The target is an HTH marR-type domain-containing protein from Actinomycetes.

Target sequence: MPIPERLGSHLKRAEQALNAAKQAALRPAHLTVSQYAALLYLSQNPGISAAALARACAVTPPTMNTVLKNLQENGLIERTPHEWHRNILETRLTEKGARVLADGDARAVRVERGLAAEFSDEERETLIALLGRCIGFLETARRDD

Starting minibinder sequence: SAFVEYAREVFFEKLDELYKNIKNVKDEKHLKEKMKEALEAGREEFKDMAEEYGDEEEVKKLLKKAKKVKDEMYDEYYEDLLELLKKAQ

Computed backbone of the complex, before any changes:
Amino acid sequence: MPIPERLGSHLKRAEQALNAAKQAALRPAHLTVSQYAALLYLSQNPGISAAALARACAVTPPTMNTVLKNLQENGLIERTPHEWHRNILETRLTEKGARVLADGDARAVRVERGLAAEFSDEERETLIALLGRCIGFLETARRDD
Amino acid sequence: SAFVEYAREVFFEKLDELYKNIKNVKDEKHLKEKMKEALEAGREEFKDMAEEYGDEEEVKKLLKKAKKVKDEMYDEYYEDLLELLKKAQ
């Protein structure tokens, strides 16, 4: 099957282009895409574990540990022991972390709005549905193999 | 290491769900069964992550580490969950 006919080639190129555009947009905020993603998920899930963050951000545990260490050193997050499970750390944004995220998110959302504007509402809904079908099949295929 | 800490958090997530649903546990035998089920679910989730990370040799090493964590966490949390069960009855 020639490369231009493979859905996987198009998905990979689209993800790479999106990531590059987000990295460029986040540069003035001094955030990597991974740091931004971690802050965003933390804002929506206060107290989430590092393992849950790694899954949400689609990164390895060592990568997430490095991201969280850098965010903590910069005062953007705090990590505290769980109330009754001392071996588990809960992670939360600091007030500074929330302000840095707000700036970064405004920049990242401009990329998303620009991308959405390339499509009609109907085209966008169709694309989301088709991508969902791709994800569903691929997740099932991985489990069956 | 980061992988050991990841494993510990995954297993904790499964045991915490059991902790929150302790009223659905009938007796000590049922508790042991539910703990083994929860920790096996955690092992499967860790295995899925490990297979995305490395090759066959690295996956074997990571699963060996995860098994040690699983066994330790069973022993660490058994008495706490048993005490919780007795209080709920």

All structures and outcomes here come from computation, not from experiment.

## Trial 1: E52 and Y77

Problem: Binder E52 grazes target R142, while binder Y77 rests against target H85 and hydrogen-bonds to it. Do E52->K and Y77->F weaken or strengthen binding?

Solution: They strengthen predicted binding, and this variant becomes the template, the design that later trials build on. K52 has no stable contact, but F77 touches target W84 and H85. A nonpolar ring may suit this aromatic loop, though either replacement could be responsible.

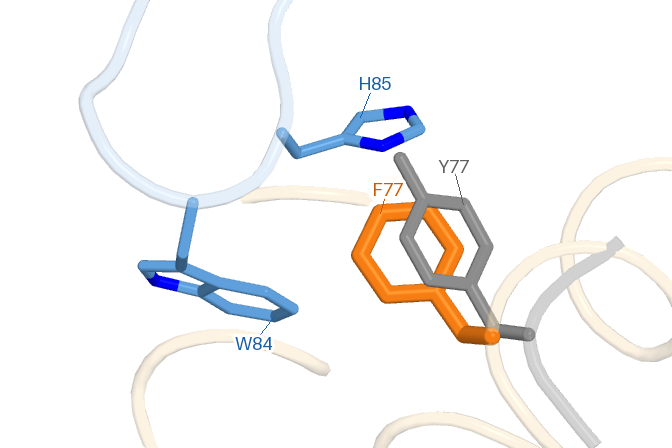
Y77->F beside target W84 and H85, with the old side chain gray, the new one orange and target residues blue. Only one of the repeated predictions is pictured each time, with dashes for its possible hydrogen bonds; a bond that most other predictions lack is treated as absent in the text.

## Trial 2: Y6

Problem: Binder Y6 lies against target A51, R55 and P61, hydrogen-bonding to R55. Is the binder improved by Y6->M?

Solution: It appears not; predicted binding worsens greatly. No reliable bound arrangement emerges. Flexible methionine probably cannot substitute for tyrosine's broad ring and hydroxyl.

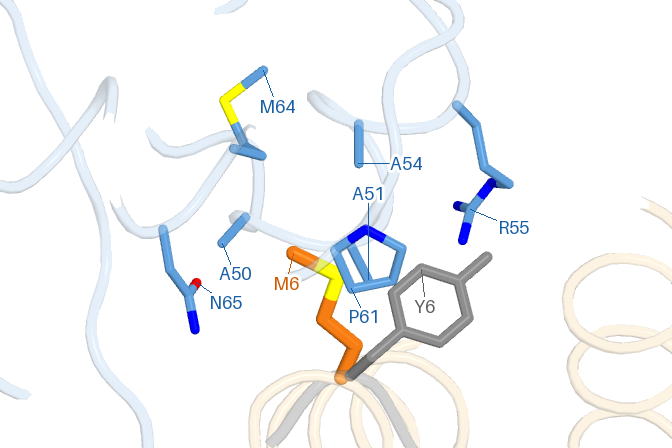
Y6->M near target A51, R55 and P61.

## Trial 3: E9 and Y19

Problem: Binder E9 hydrogen-bonds to the backbone of target A50 and A51, and binder Y19 touches target W84. Do E9->G and Y19->R confer improved recognition?

Solution: No; predicted recognition is about the same, and the template stays. G9 loses those hydrogen bonds, while R19 still touches target W84. Both replacements could be harmless, or their effects could cancel.

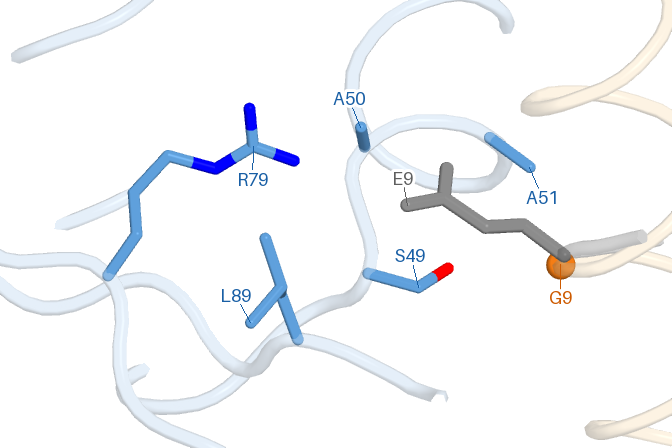
E9->G near target S49, A50 and A51.

## Trial 4: F3, Y6 and F12

Problem: Binder F3 touches target P61 and P62, Y6 meets target A51, R55 and P61, and F12 nestles among target H82, W84, H85 and I88. Do F3->Y, Y6->D and F12->D weaken or strengthen binding?

Solution: They weaken predicted binding severely. The binder cannot be placed with confidence. Trading two large rings for short, charged side chains probably strips away packing, although the individual effects are not separated.

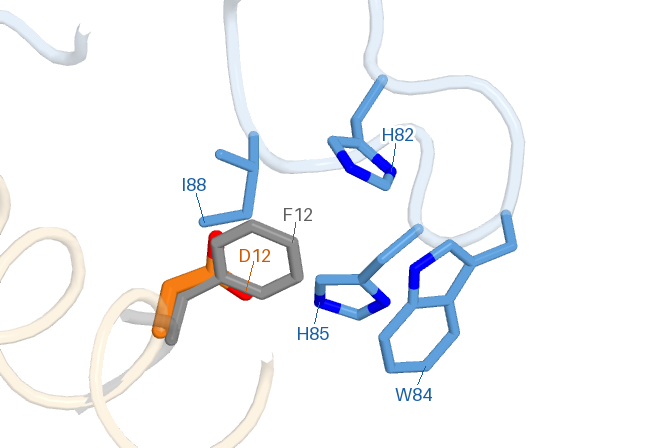
F12->D, overlaid on the template's pose, near target H82, W84, H85 and I88.

## Trial 5: F12

Problem: Binder F12 reaches from helix 1 to target H82, W84, H85 and I88. Is the binder improved by F12->M?

Solution: It appears not; modelled binding worsens. M12 retains only target H85 and I88, suggesting that spanning this loop takes a broad ring as well as hydrophobicity.

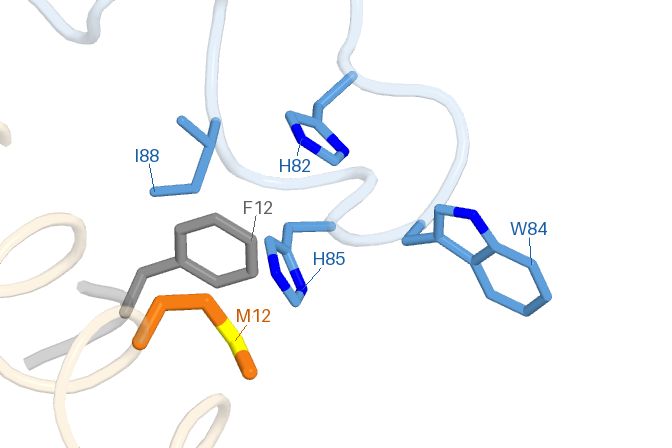
F12->M near target H82, W84, H85 and I88.

## Trial 6: E9

Problem: Binder E9 touches target S49 and bonds to the target backbone at A50 and A51. Does E9->L confer improved recognition?

Solution: No, predicted recognition worsens sharply, with no dependable docking. Leucine's side chain cannot accept hydrogen bonds. Unlike glycine, it may also crowd this polar site and shield it from water.

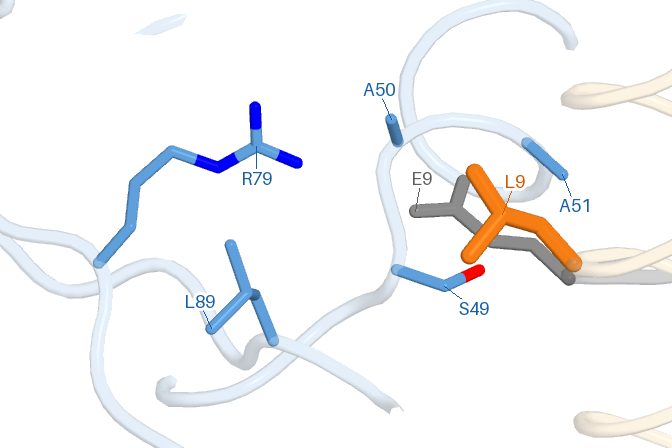
E9->L near target S49, A50 and A51.

## Trial 7: A2, Y6 and E76

Problem: Binder A2 touches target P61 and P62, Y6 meets target A51, R55 and P61, and E76 brushes target H85. Do A2->L, Y6->I and E76->R weaken or strengthen binding?

Solution: They are predicted to weaken it greatly, and no convincing complex forms. Given trial 2, losing the tyrosine may be enough, so the other replacements remain hard to judge.

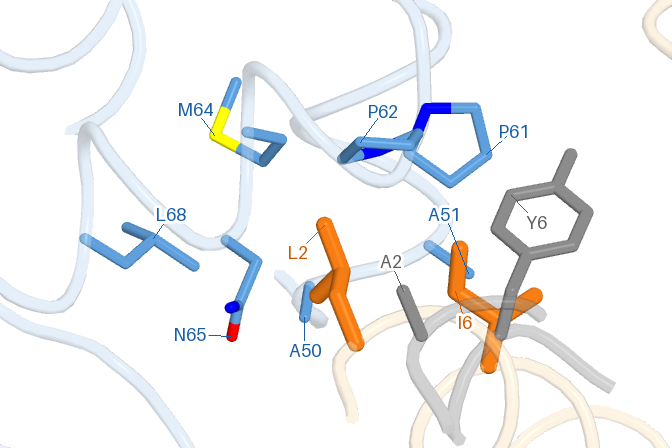
Y6->I and A2->L near target A51, P61 and P62.

## Trial 8: D48 and M49

Problem: On binder helix 2, D48 forms a salt bridge with target R142, and M49 touches target A54, R55 and P61. Is the binder improved by D48->E and M49->F?

Solution: It appears not; computed binding is far worse. E48 keeps the bridge, whereas F49 retains only target P61. A rigid ring may fit poorly where methionine can bend, though the longer acid could also contribute.

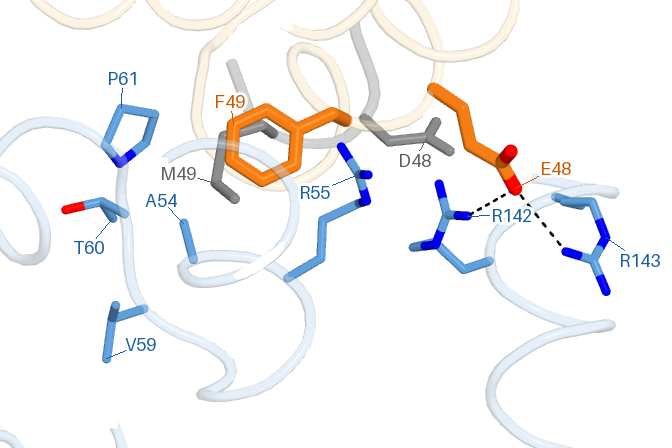
M49->F and D48->E near target A54, R55, P61 and R142.

## Trial 9: F3, Y19 and Y53

Problem: Binder F3 contacts target P61 and P62, Y19 contacts target W84, and Y53 contacts target T60 and P62. Do F3->Y, Y19->K and Y53->R confer improved recognition?

Solution: No; modelled recognition is essentially unaffected, and the template stays. Y3 and K19 keep the same partners, while R53 makes no lasting contact. A new salt bridge from binder E51 to target R142 may offset that loss.

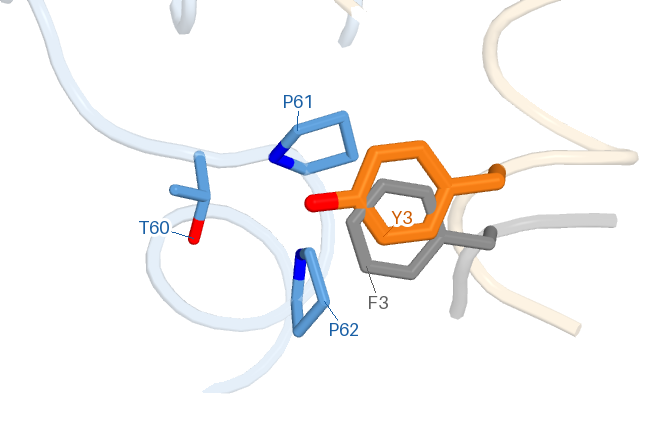
F3->Y near target T60, P61 and P62.

## Trial 10: Y19

Problem: Binder Y19, on helix 1, leans against target W84. Does Y19->R alone weaken or strengthen binding?

Solution: It strengthens predicted binding and joins the template. R19 keeps the contact, plausibly because its flat, positive tip suits tryptophan's ring. Binder L81 now reaches target W84 and binder E51 pairs with target R142, although binder D16 loses its hydrogen bond to target W84. This suggests that E9->G cancels a benefit in trial 3.

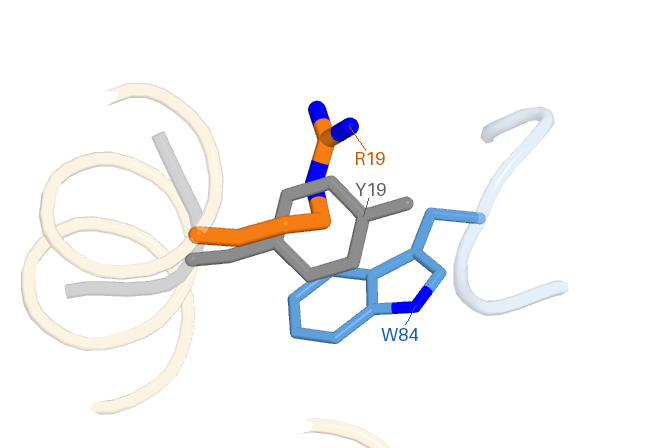
Y19->R beside target W84.

## Trial 11: E9, D16 and K52

Problem: Binder E9 bonds to the backbone of target A51, D16 touches target W84, and K52 skims target R142. Is the binder improved by E9->G, D16->L and K52->E?

Solution: It appears not; predicted binding worsens. L16 and E52 keep similar contacts, but G9 loses the hydrogen bond. That loss is a likely contributor, though it is not isolated here.

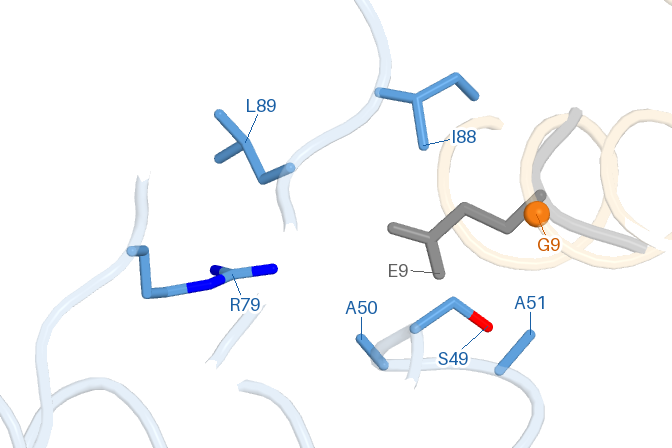
E9->G near target S49, A50, A51 and I88.

## Trial 12: Y6, M49 and L81

Problem: Binder Y6 and M49 both touch target R55 and P61, while binder L81 touches target W84. Do Y6->I, M49->I and L81->W confer improved recognition?

Solution: No, computed recognition is much worse, and the binder's placement becomes uncertain. Branched isoleucine probably fills the tyrosine's site poorly, and the other replacements may add to the cost.

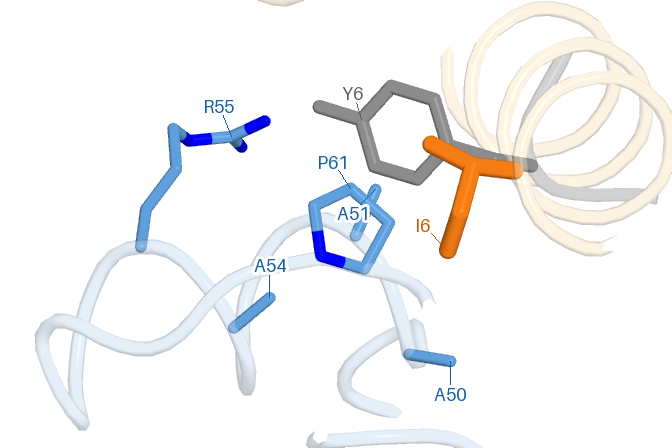
Y6->I near target A51, R55 and P61.

## Trial 13: E13

Problem: Binder E13 hydrogen-bonds to target S49 and forms a salt bridge with target R55. Does E13->T weaken or strengthen binding?

Solution: It weakens predicted binding greatly. T13 scarcely reaches target S49, and binder Y6 and M49 also lose contact with target R55. Glutamate's length and charge may hold that arginine in place for its other partners.

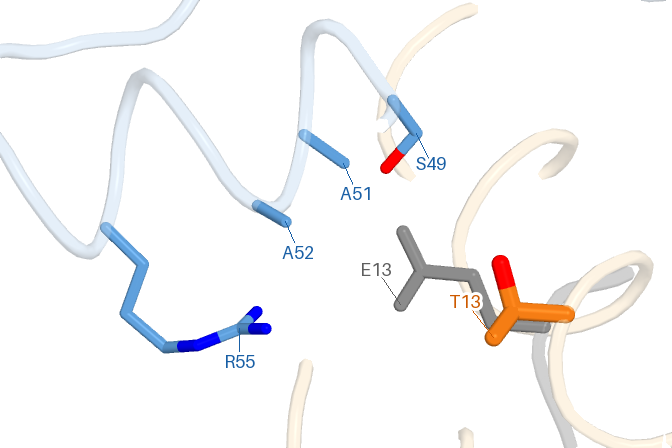
E13->T near target S49 and R55.

## Trial 14: Y6 and E45

Problem: Binder Y6 covers target A51, R55 and P61, and binder E45 forms a salt bridge with target R55. Is the binder improved by Y6->V and E45->D?

Solution: It appears not; modelled binding falls steeply, leaving no trustworthy complex. Both side chains are shorter and may fail to reach target R55, though losing the tyrosine could suffice.

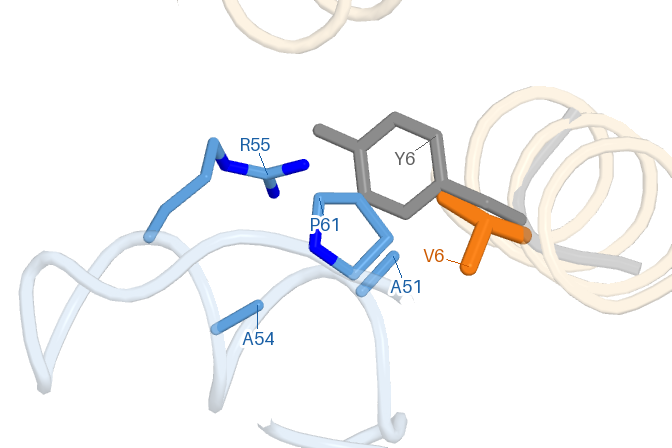
Y6->V near target A51, A54, R55 and P61.

## Trial 15: A2, R19 and D48

Problem: Binder A2 touches target P61 and P62, R19 touches target W84, and D48 forms salt bridges with target R142 and R143. Do A2->E, R19->Y and D48->K confer improved recognition?

Solution: No, predicted recognition worsens. E2 adds contact with target N65, but K48 loses both bridges. Placing a positive charge near arginines probably hurts, as does undoing trial 10.

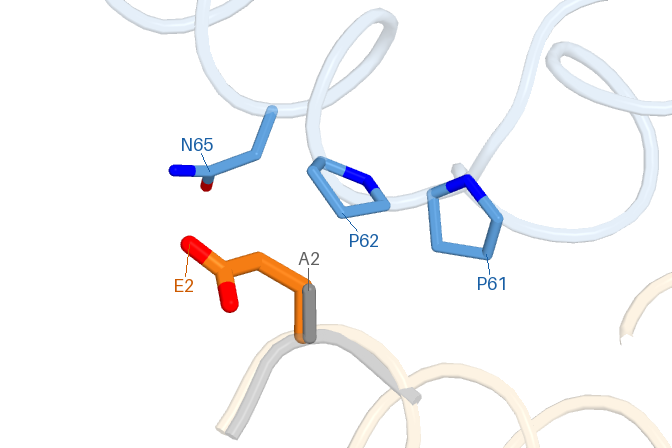
A2->E near target P61, P62 and N65.

## Trial 16: F3, D16 and F77

Problem: Binder F3 meets target P61 and P62, D16 meets target W84, and F77 meets target W84 and H85. Do F3->Y, D16->Y and F77->L weaken or strengthen binding?

Solution: They strengthen predicted binding, and all enter the template. Y3 and L77 keep the same partners, while Y16 touches both target H82 and W84. Binder R8 and M73 gain contact with target I88 and H85, respectively. Fuller coverage of this loop may explain the gain, but no single replacement can take the credit.

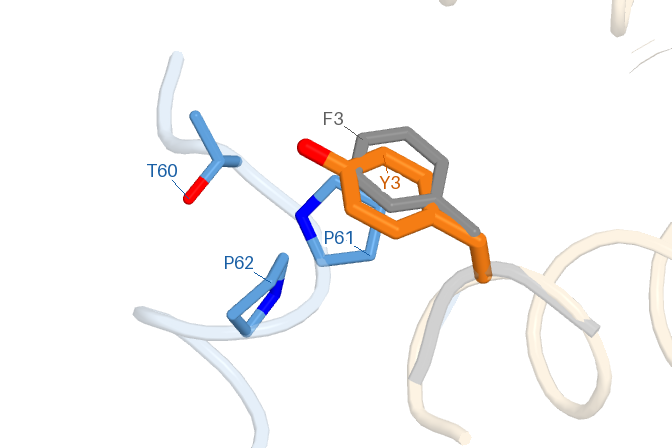
F3->Y beside target T60, P61 and P62.

## Trial 17: E51

Problem: Binder E51 now only grazes target R142. Is the binder improved by E51->Q?

Solution: It appears not; predicted binding hardly changes, and the template stays. Q51 makes the same marginal contact, so its charge probably matters little.

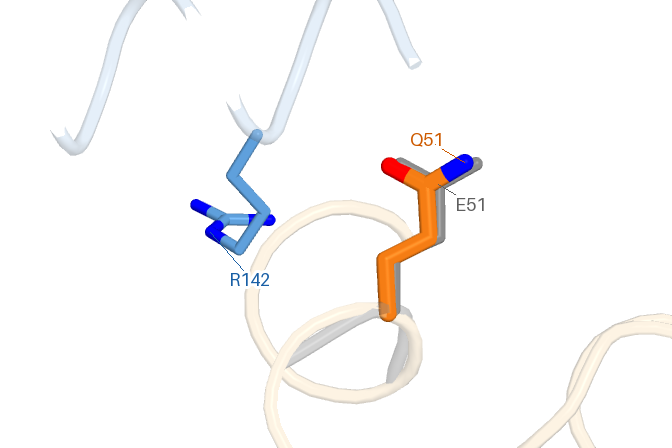
E51->Q beside target R142.

## What the target wants

The best design comes from trial 16, with predicted binding far better than the start. It carries F3->Y, D16->Y, Y19->R, E52->K and Y77->L.

Final sequence: SAYVEYAREVFFEKLYELRKNIKNVKDEKHLKEKMKEALEAGREEFKDMAEKYGDEEEVKKLLKKAKKVKDEMYDELYEDLLELLKKAQ

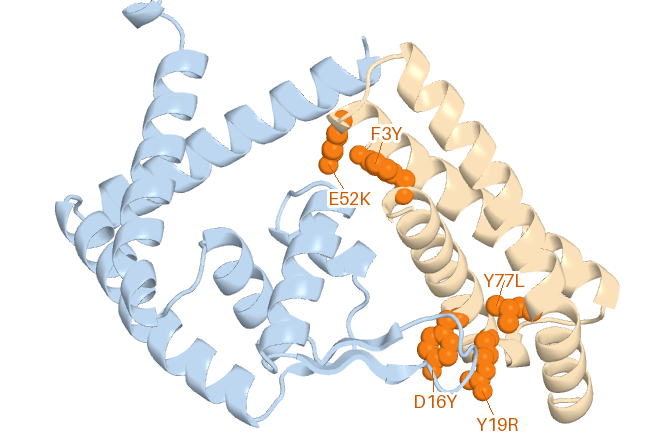
The final complex, with the target pale blue, the binder pale orange and side chains that differ from the start as orange spheres.

The predictions favor an interface carried by binder helix 1. They prefer tyrosine at position 6 against target A51, R55 and P61, glutamate at 9 for the backbone of target A50 and A51, and glutamate at 13 for target S49 and R55.

At the target loop from H82 to I88, they favor phenylalanine at binder position 12 and arginine at 19. Binder Y16 and L77 also appear suitable, though only tested in combination. Combined replacements likewise suggest keeping flexible M49 on the binder, and an acid at position 48 facing target R142 and R143.

The predictions argue against losing the rings at binder positions 6 and 12, putting leucine or glycine at 9, or placing threonine at 13. With less certainty, they also disfavor a ring at 49 and a positive charge at 48.